# Side-chain replacements in a minibinder against ribosome hibernation promoting factor

A methionine lies among charged side chains on the β-sheet of ribosome hibernation promoting factor, offering a nonpolar patch on a largely polar face. A 93-residue minibinder directed at this face was varied in rounds, each variant being compared with the best so far, called the working design. All structures and outcomes described here were computed, and remain predictions untested by measurement.

Target sequence: MPIQHREMFVQIEINYRNMDKTDAINAHIEQELEAAIGRFADRLTRVEVHLSDENAGKSGPDDKRVMFEARPRGMDPLVVEAKDEDMYKAISDAAGKLRRILTTRFEKADAF

Starting binder sequence: EEFEHVEFPARPGYVAIVYLGFEDDVLYAQSYVKDDDLGVGILAGKYRFDPDTEEFTLVERGAPKFIPTDDNFDELRRLARQVRRRAERRKAQ

Predicted complex (target, then binder):
């Protein structure tokens, strides 16, 4: 049996506005965050997630909003945000933003 | 969990966004200053809401790039009442 590598993942809190939580969305968030920032997990204390349906059933572009707040150890908390008409796309976009800003933040810290 | 958010003007090129949400049955307002274009921000302050006095008390200081005005706190109180009513309705289920 091959040994699987396990990374200790960060504490994640997920909050919903104007939409029902689902196991599928929760699993997608966890998968996207693990892929995007899992390598930083031991340098974070937690990640908060806020999911919102801005139009509450009305059609419109960018009616799904995703916010991730990350708390790097020894640094100020930061937030990223993305909007899309597709909640899964908004989640992926926000995760990409979080990856990029945390990479930059930690590379600057590590350069000294 | 029930939450709300609101945006307030900040410095040019930036907006303040405030999230009102519960942690362990206590309502908090978490404010961030974010770049308008990039959607990236940093914590400016976290405030605890007292439902009896309707006052916000600073409990976590962030970057001093946004401090809510009295008008901002008035709007946050209106939103806090809304969020609390929604949360109470869901508990009455």
């Amino acid at each position: 049996m091959p040994i699987q590598h396990r990374e200790m993942f960060v504490q994640i809190e997920i909050n919903y506005r104007n939409m029902d939580k689902t196991d599928a969305i929760n699993a997608h968030i966890e998968q996207e965050l693990e892929a995007a920032i899992g390598r930083f997990a031991d340098r974070l204390t937690r990640v908060e997630v806020h999911l919102s349906d801005e139009n509450a059933g009305k059609s419109g572009p960018d009616d799904k909003r995703v916010m991730f707040e990350a708390r790097p150890r020894g640094m100020d908390p930061l937030v990223v945000e993305a909007k899309d008409e597709d909640m899964y796309k908004a989640i992926s976009d926000a995760a990409g933003k979080l990856r990029r800003i945390l990479t930059t933040r930690f590379e600057k810290a590590d350069a000294f | 969990e029930e939450f709300e958010h609101v945006e307030f003007p900040a410095r040019p090129g930036y907006v303040a966004i405030v999230y009102l949400g519960f942690e362990d049955d206590v309502l908090y307002a978490q404010s961030y200053v974010k770049d308008d274009d990039l959607g990236v921000g940093i914590l400016a302050g976290k405030y605890r809401f007292d439902p009896d006095t309707e006052e916000f008390t600073l409990v976590e200081r962030g970057a001093p790039k946004f401090i809510p005005t009295d008008d901002n706190f008035d709007e946050l109180r209106r939103l806090a009442r809304q969020v609390r009513r929604r949360a109470e309705r869901r508990k009455a289920q």

In the starting model, the binder's fourth strand paired with the target's backbone at Pro77, Val79 and Glu81, while side chains from its N-terminal loop and first three strands lay across the target's sheet.

## Round 1: Gln30→Asn

The Gln30→Asn variant was predicted to bind far more strongly than the starting design. In the binder's third strand, glutamine had hydrogen-bonded to target Glu48; asparagine, one methylene shorter, only grazed target Glu69 and Arg71. Binder His5 also lost its packing against target Arg17. The shorter amide may have fitted more easily between the sheets, although the contacts did not explain so large a gain. Asn30 was carried forward.

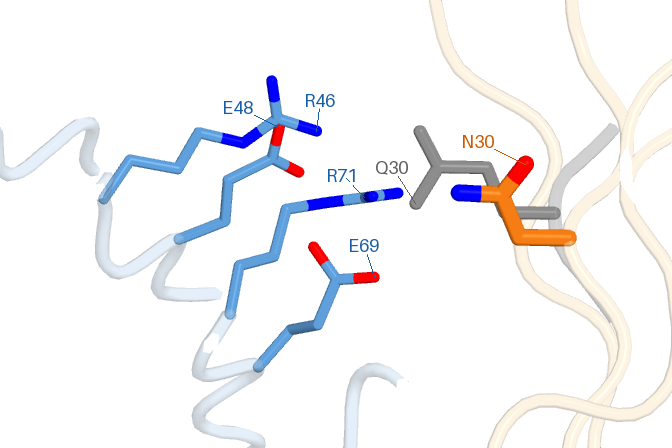
Gln30→Asn, with the old side chain in gray, the new one in orange, and target Arg46, Glu48, Glu69 and Arg71 in blue. Each close-up shows one of several predicted models, with close polar atoms joined by dashes; the text follows the consensus of the predictions, so the two can differ.

## Round 2: Glu1→Gly

With Glu1→Gly, the binder outperformed the working design in the predictions. The N-terminal glutamate had merely brushed target Asn15 and Tyr16, whereas glycine hydrogen-bonded to Asn15 through its backbone. Glycine's flexibility probably let the chain end settle against the target. The replacement was kept.

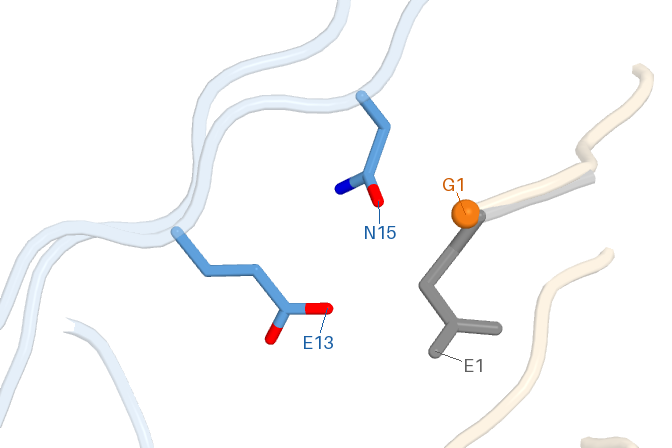
Glu1→Gly beside target Glu13 and Asn15.

## Round 3: Tyr32→Trp

As a variant of the working design, Tyr32→Trp was a weaker predicted binder. The third-strand tyrosine had rested on target Met67, Glu69 and Val79 and hydrogen-bonded to Glu69. Tryptophan reached target Pro77 and Leu78 but gave up Met67 and that bond, while binder Asn30 gained a bond to Glu69. Binder Leu38 lost its hydrogen bond to target Lys97, and binder Ile42 its packing against target Asp76 and Leu78, suggesting that the larger ring disturbed its surroundings. Tyr32 stayed.

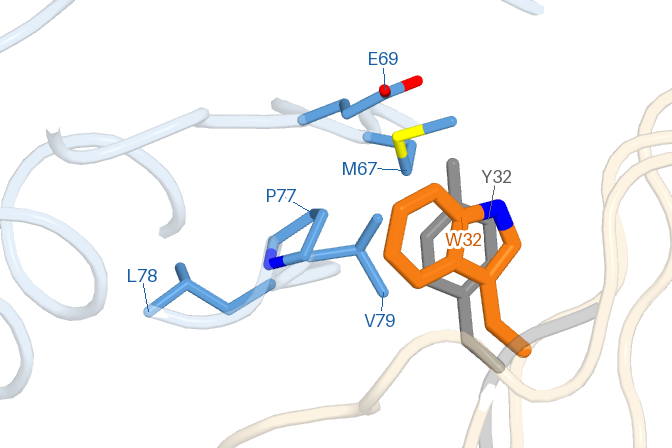
Tyr32→Trp with target Met67, Glu69, Pro77, Leu78 and Val79.

## Round 4: Glu23→Phe

The Glu23→Phe variant was expected to bind more weakly than the working design. Locally, this second-strand replacement exchanged a like-charge approach to target Glu48 for packing against target Arg46, and new contacts appeared at binder Tyr19 and Val40. However, the backbone hydrogen bonds from binder Leu38 and Gly39 to target Lys97 and Glu81 disappeared, which may have outweighed the gains. Glu23 was retained.

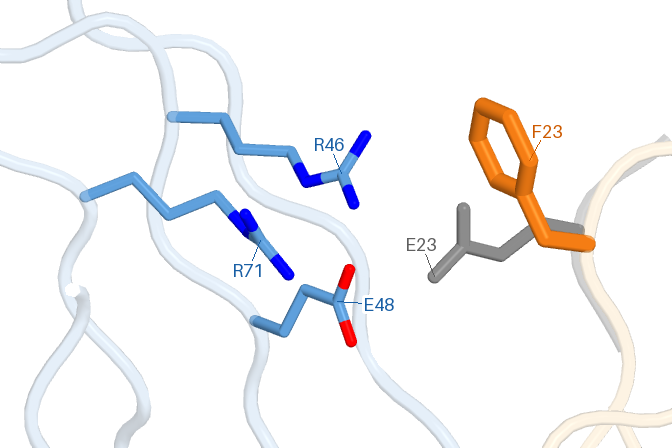
Glu23→Phe near target Arg46, Glu48 and Arg71.

## Round 5: Phe3→Leu

Modelled with Phe3→Leu, the binder fell far short of the working design. From the N-terminal loop, phenylalanine had packed against target Asn15, Tyr16, Arg17, His50 and Leu51, bridging two strands. The variant could not be placed reliably on the target. Leucine is hydrophobic too, but presumably lacked the flat shape this surface suited. Phe3 stayed.

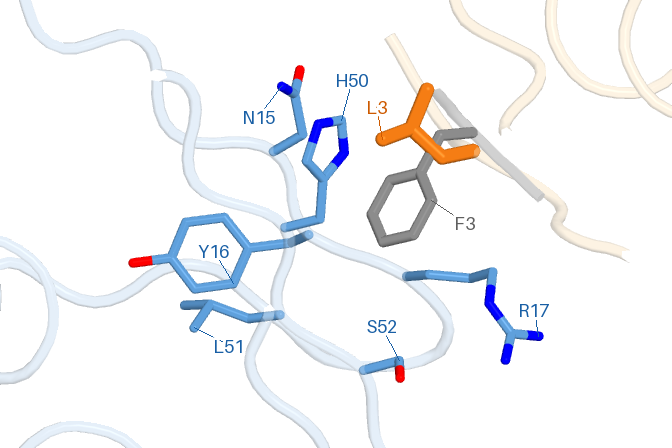
Phe3→Leu with target Asn15, Tyr16, Arg17, His50, Leu51 and Ser52.

## Round 6: Tyr32→Asp

Tyr32→Asp made a far weaker predicted binder than the working design. No dependable bound arrangement emerged. Aspartate removed the ring that had covered target Met67 and Val79 and would have put a negative charge beside target Glu69, both plausible penalties. The replacement was discarded.

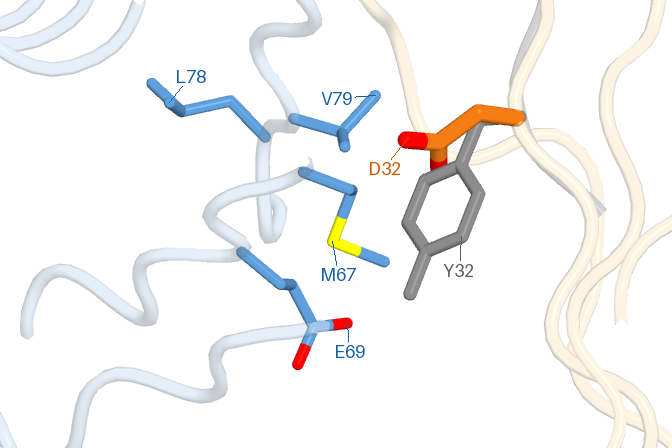
Tyr32→Asp laid onto the earlier design's pose, with target Met67, Glu69, Leu78 and Val79.

## Round 7: Glu4→Tyr

The Glu4→Tyr variant was predicted to bind far more weakly than the working design. Glutamate in the binder's first strand had lain against target Arg17 and formed a salt bridge with it. The variant's position on the target was uncertain. Although an aromatic ring can stack against arginine, the result suggested that negative charge mattered here. Glu4 was retained.

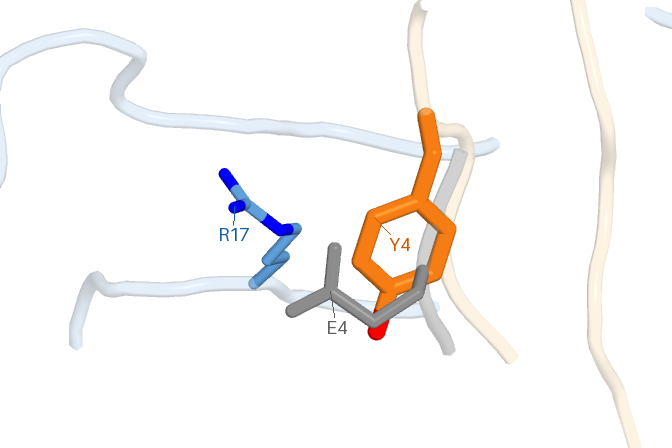
Tyr in place of binder Glu4, overlaid on the earlier design's pose beside target Arg17.

## Round 8: His5→Phe

When His5→Phe was modelled, the binder underperformed the working design. The first-strand histidine had hydrogen-bonded to target Glu54 and packed against target Arg65. Phenylalanine touched both Arg65 and Arg17 of the target, but its ring could not supply the hydrogen bond. In this background the added packing apparently did not compensate, and His5 stayed.

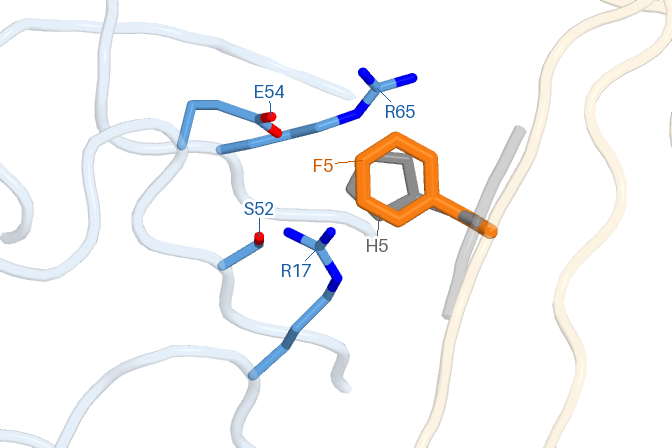
His5→Phe among target Arg17, Ser52, Glu54 and Arg65.

## Round 9: Glu7→Leu and Leu43→Ile

Together, Glu7→Leu and Leu43→Ile gave a far weaker predicted binder than the working design. Glu7, in the binder's first strand, had formed a salt bridge with target Arg65; Leu43, in its fourth, had met target Pro77 through both packing and a backbone hydrogen bond. The variant yielded no trustworthy complex. Either the lost charge or isoleucine's branching near the backbone could have been responsible, and neither replacement was kept.

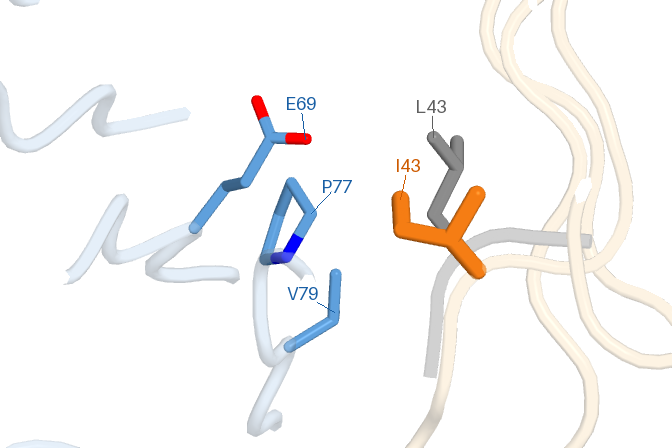
Leu43→Ile with target Glu69, Pro77 and Val79.

## Round 10: Phe3→Trp

The Phe3→Trp variant was expected to show much weaker binding than the working design. Tryptophan occupied the same patch, exchanging target Tyr16 for Ser52, but binder Glu7 lost its salt bridge to target Arg65 and binder Leu38 its bond to target Lys97. Taken with the leucine result, this suggested a site sensitive to both shape and size. Phe3 remained.

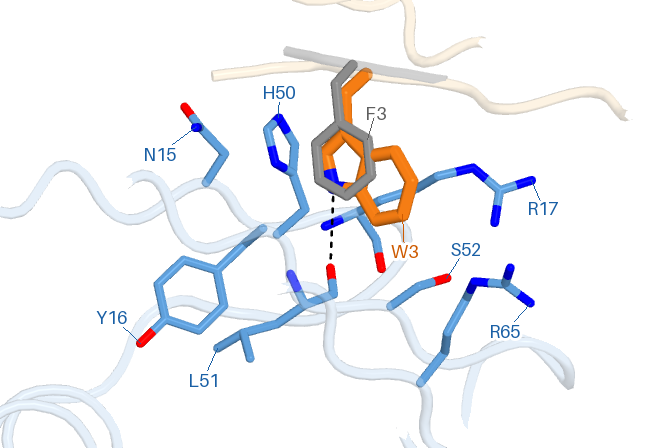
Phe3→Trp with target Asn15, Tyr16, Arg17, His50, Leu51, Ser52 and Arg65.

## Round 11: Gly1→Ile

With Gly1→Ile, the binder's computed performance dropped far below that of the working design. Isoleucine only skimmed target Glu13, Asn15 and Tyr16, and the backbone hydrogen bond to Asn15 was gone. Like glutamate before it, isoleucine may have hindered the close approach of the terminus. Gly1 stayed.

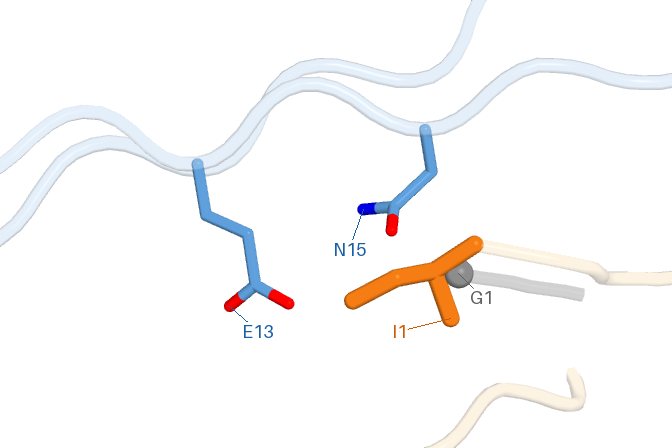
Gly1→Ile beside target Glu13 and Asn15.

## Round 12: Tyr19→Ile

As a variant of the working design, Tyr19→Ile was a stronger predicted binder. In the second strand, isoleucine preserved packing against target His50 and Met67 and added Glu69, while giving up tyrosine's packing and hydrogen bond with target Glu81. Binder His5 gained a hydrogen bond to target Arg65 and contact with Met67, and binder Asn30 bonded to target Glu69. Binder Lys34 no longer lay near the like charge of Arg65.

The smaller side chain probably allowed its neighbours to fit more closely. The backbone bonds of binder Leu38 and Gly39 were lost, as in round 4, so their loss alone did not decide an outcome. Ile19 was carried forward.

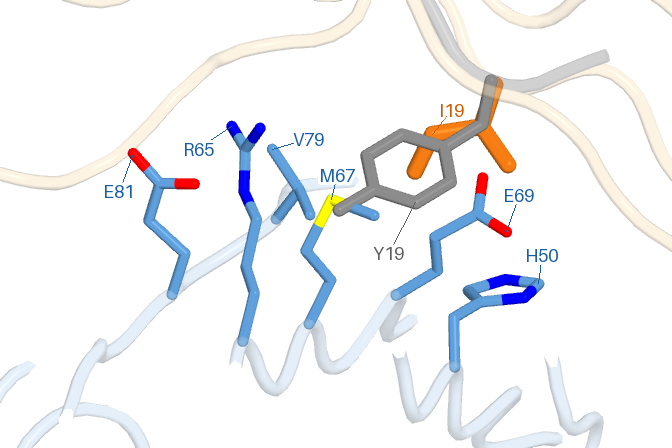
Tyr19→Ile with target His50, Arg65, Met67, Glu69, Val79 and Glu81.

## Round 13: Phe3→His and Tyr32→Trp

The variant combining Phe3→His and Tyr32→Trp was predicted to bind far more weakly than the working design. Histidine kept phenylalanine's packing partners and added hydrogen bonds to the target backbone at Tyr16 and Leu51. Tryptophan kept the bond to target Glu69 and reached Pro77. Binder Gly1 switched its bond from target Asn15 to Ile14, and binder Ile42 left target Asp76.

These contacts did not readily explain the large decline, although burying a polar ring can cost more than its hydrogen bonds repay. Tryptophan had already fared worse alone, so histidine's share was unclear. Both were discarded.

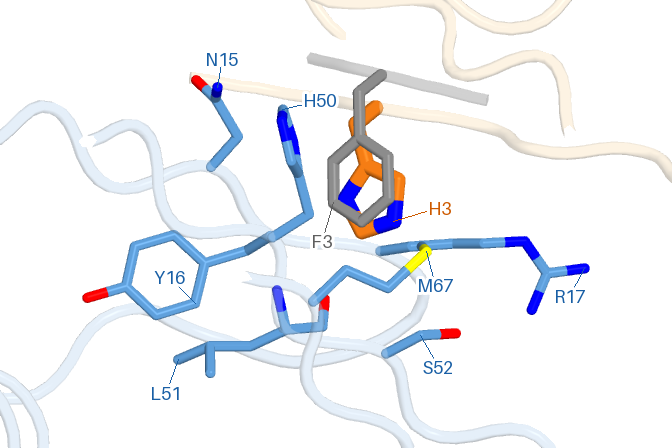
Phe3→His with target Asn15, Tyr16, Arg17, His50, Leu51, Ser52 and Met67.

## Round 14: Glu4→Asp and Lys34→Val

Modelled with Glu4→Asp and Lys34→Val, the binder outperformed the working design. Aspartate maintained the packing and salt bridge with target Arg17 on a shorter side chain. In the third strand, valine gave up lysine's salt bridge to target Glu81 and lay just within reach of target Val79. Binder Leu38 and Gly39 regained their backbone bonds, while binder Val40 lost contact with target Leu78. A less flexible acid or valine's preference for strands might have helped, but their effects could not be separated. Both were kept.

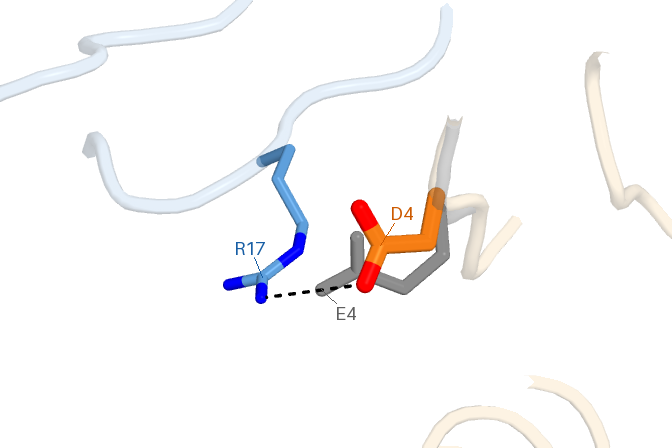
Glu4→Asp beside target Arg17.

## Round 15: Glu88→Leu

Glu88→Leu gave a binder predicted to be about as effective as the working design. Neither side chain at this position in the binder's helix made lasting contact with the target, consistent with the neutral result. Glu88 was retained.

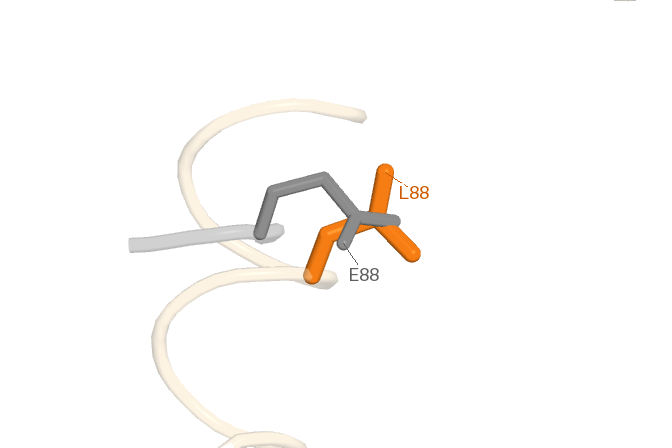
Glu88→Leu, with no target residue near enough to be drawn.

## Round 16: His5→Phe and Tyr32→Phe

The variant with His5→Phe and Tyr32→Phe was expected to bind roughly on par with the working design. Binder Phe5 kept the packing against target Arg65 and Met67 but lost the hydrogen bonds to Glu54 and Arg65. Binder Phe32 lost the bond to target Glu69 while extending its packing to Pro77. Since His5→Phe alone had been unfavorable earlier, either Phe32 or the intervening replacements may have offset its cost. Neither replacement was adopted.

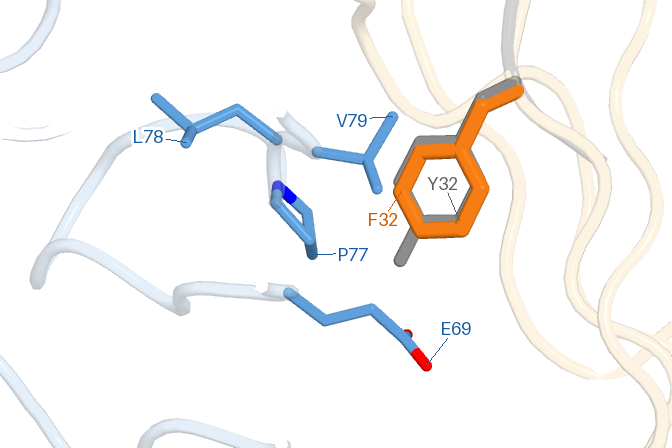
Tyr32→Phe with target Glu69, Pro77, Leu78 and Val79.

## The resulting design

The best design overall came from round 14 and carried Glu1→Gly, Glu4→Asp, Tyr19→Ile, Gln30→Asn and Lys34→Val. It was predicted to bind far better than the start, and its interface was modelled with confidence.

Final binder sequence: GEFDHVEFPARPGYVAIVILGFEDDVLYANSYVVDDDLGVGILAGKYRFDPDTEEFTLVERGAPKFIPTDDNFDELRRLARQVRRRAERRKAQ

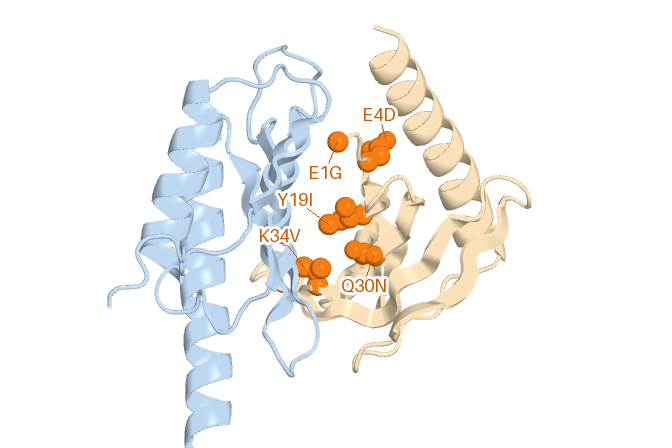
The final complex, with the target in pale blue, the binder in pale orange and side chains that differ from the start as orange spheres.

## What the target wants from a binder

The predictions favored a binder that paired its backbone, at Gly39, Gly41 and Leu43, with target Glu81, Val79 and Pro77, and covered the adjoining sheet with closely fitted side chains. Binder position 3 called for phenylalanine near target Arg17 and His50. Position 19 did better with compact, hydrophobic isoleucine against target Met67, and position 30 with a short amide beside target Glu69. Position 32 suited a single aromatic ring: tyrosine, or phenylalanine in the one combination tried.

Around this center, the models preferred glycine at binder position 1 and an acid at position 4 facing target Arg17. The best design also kept His5 bonded to target Glu54 and Arg65, and Glu7 paired with Arg65, although Glu7 was never replaced alone.

The predictions argued against bulk at the binder's N-terminus, tryptophan at positions 3 or 32, leucine at position 3, an acid at position 32, and aromatic rings in place of the acids at positions 4 and 23. Additional contacts often failed to help, whereas every retained replacement made a side chain smaller.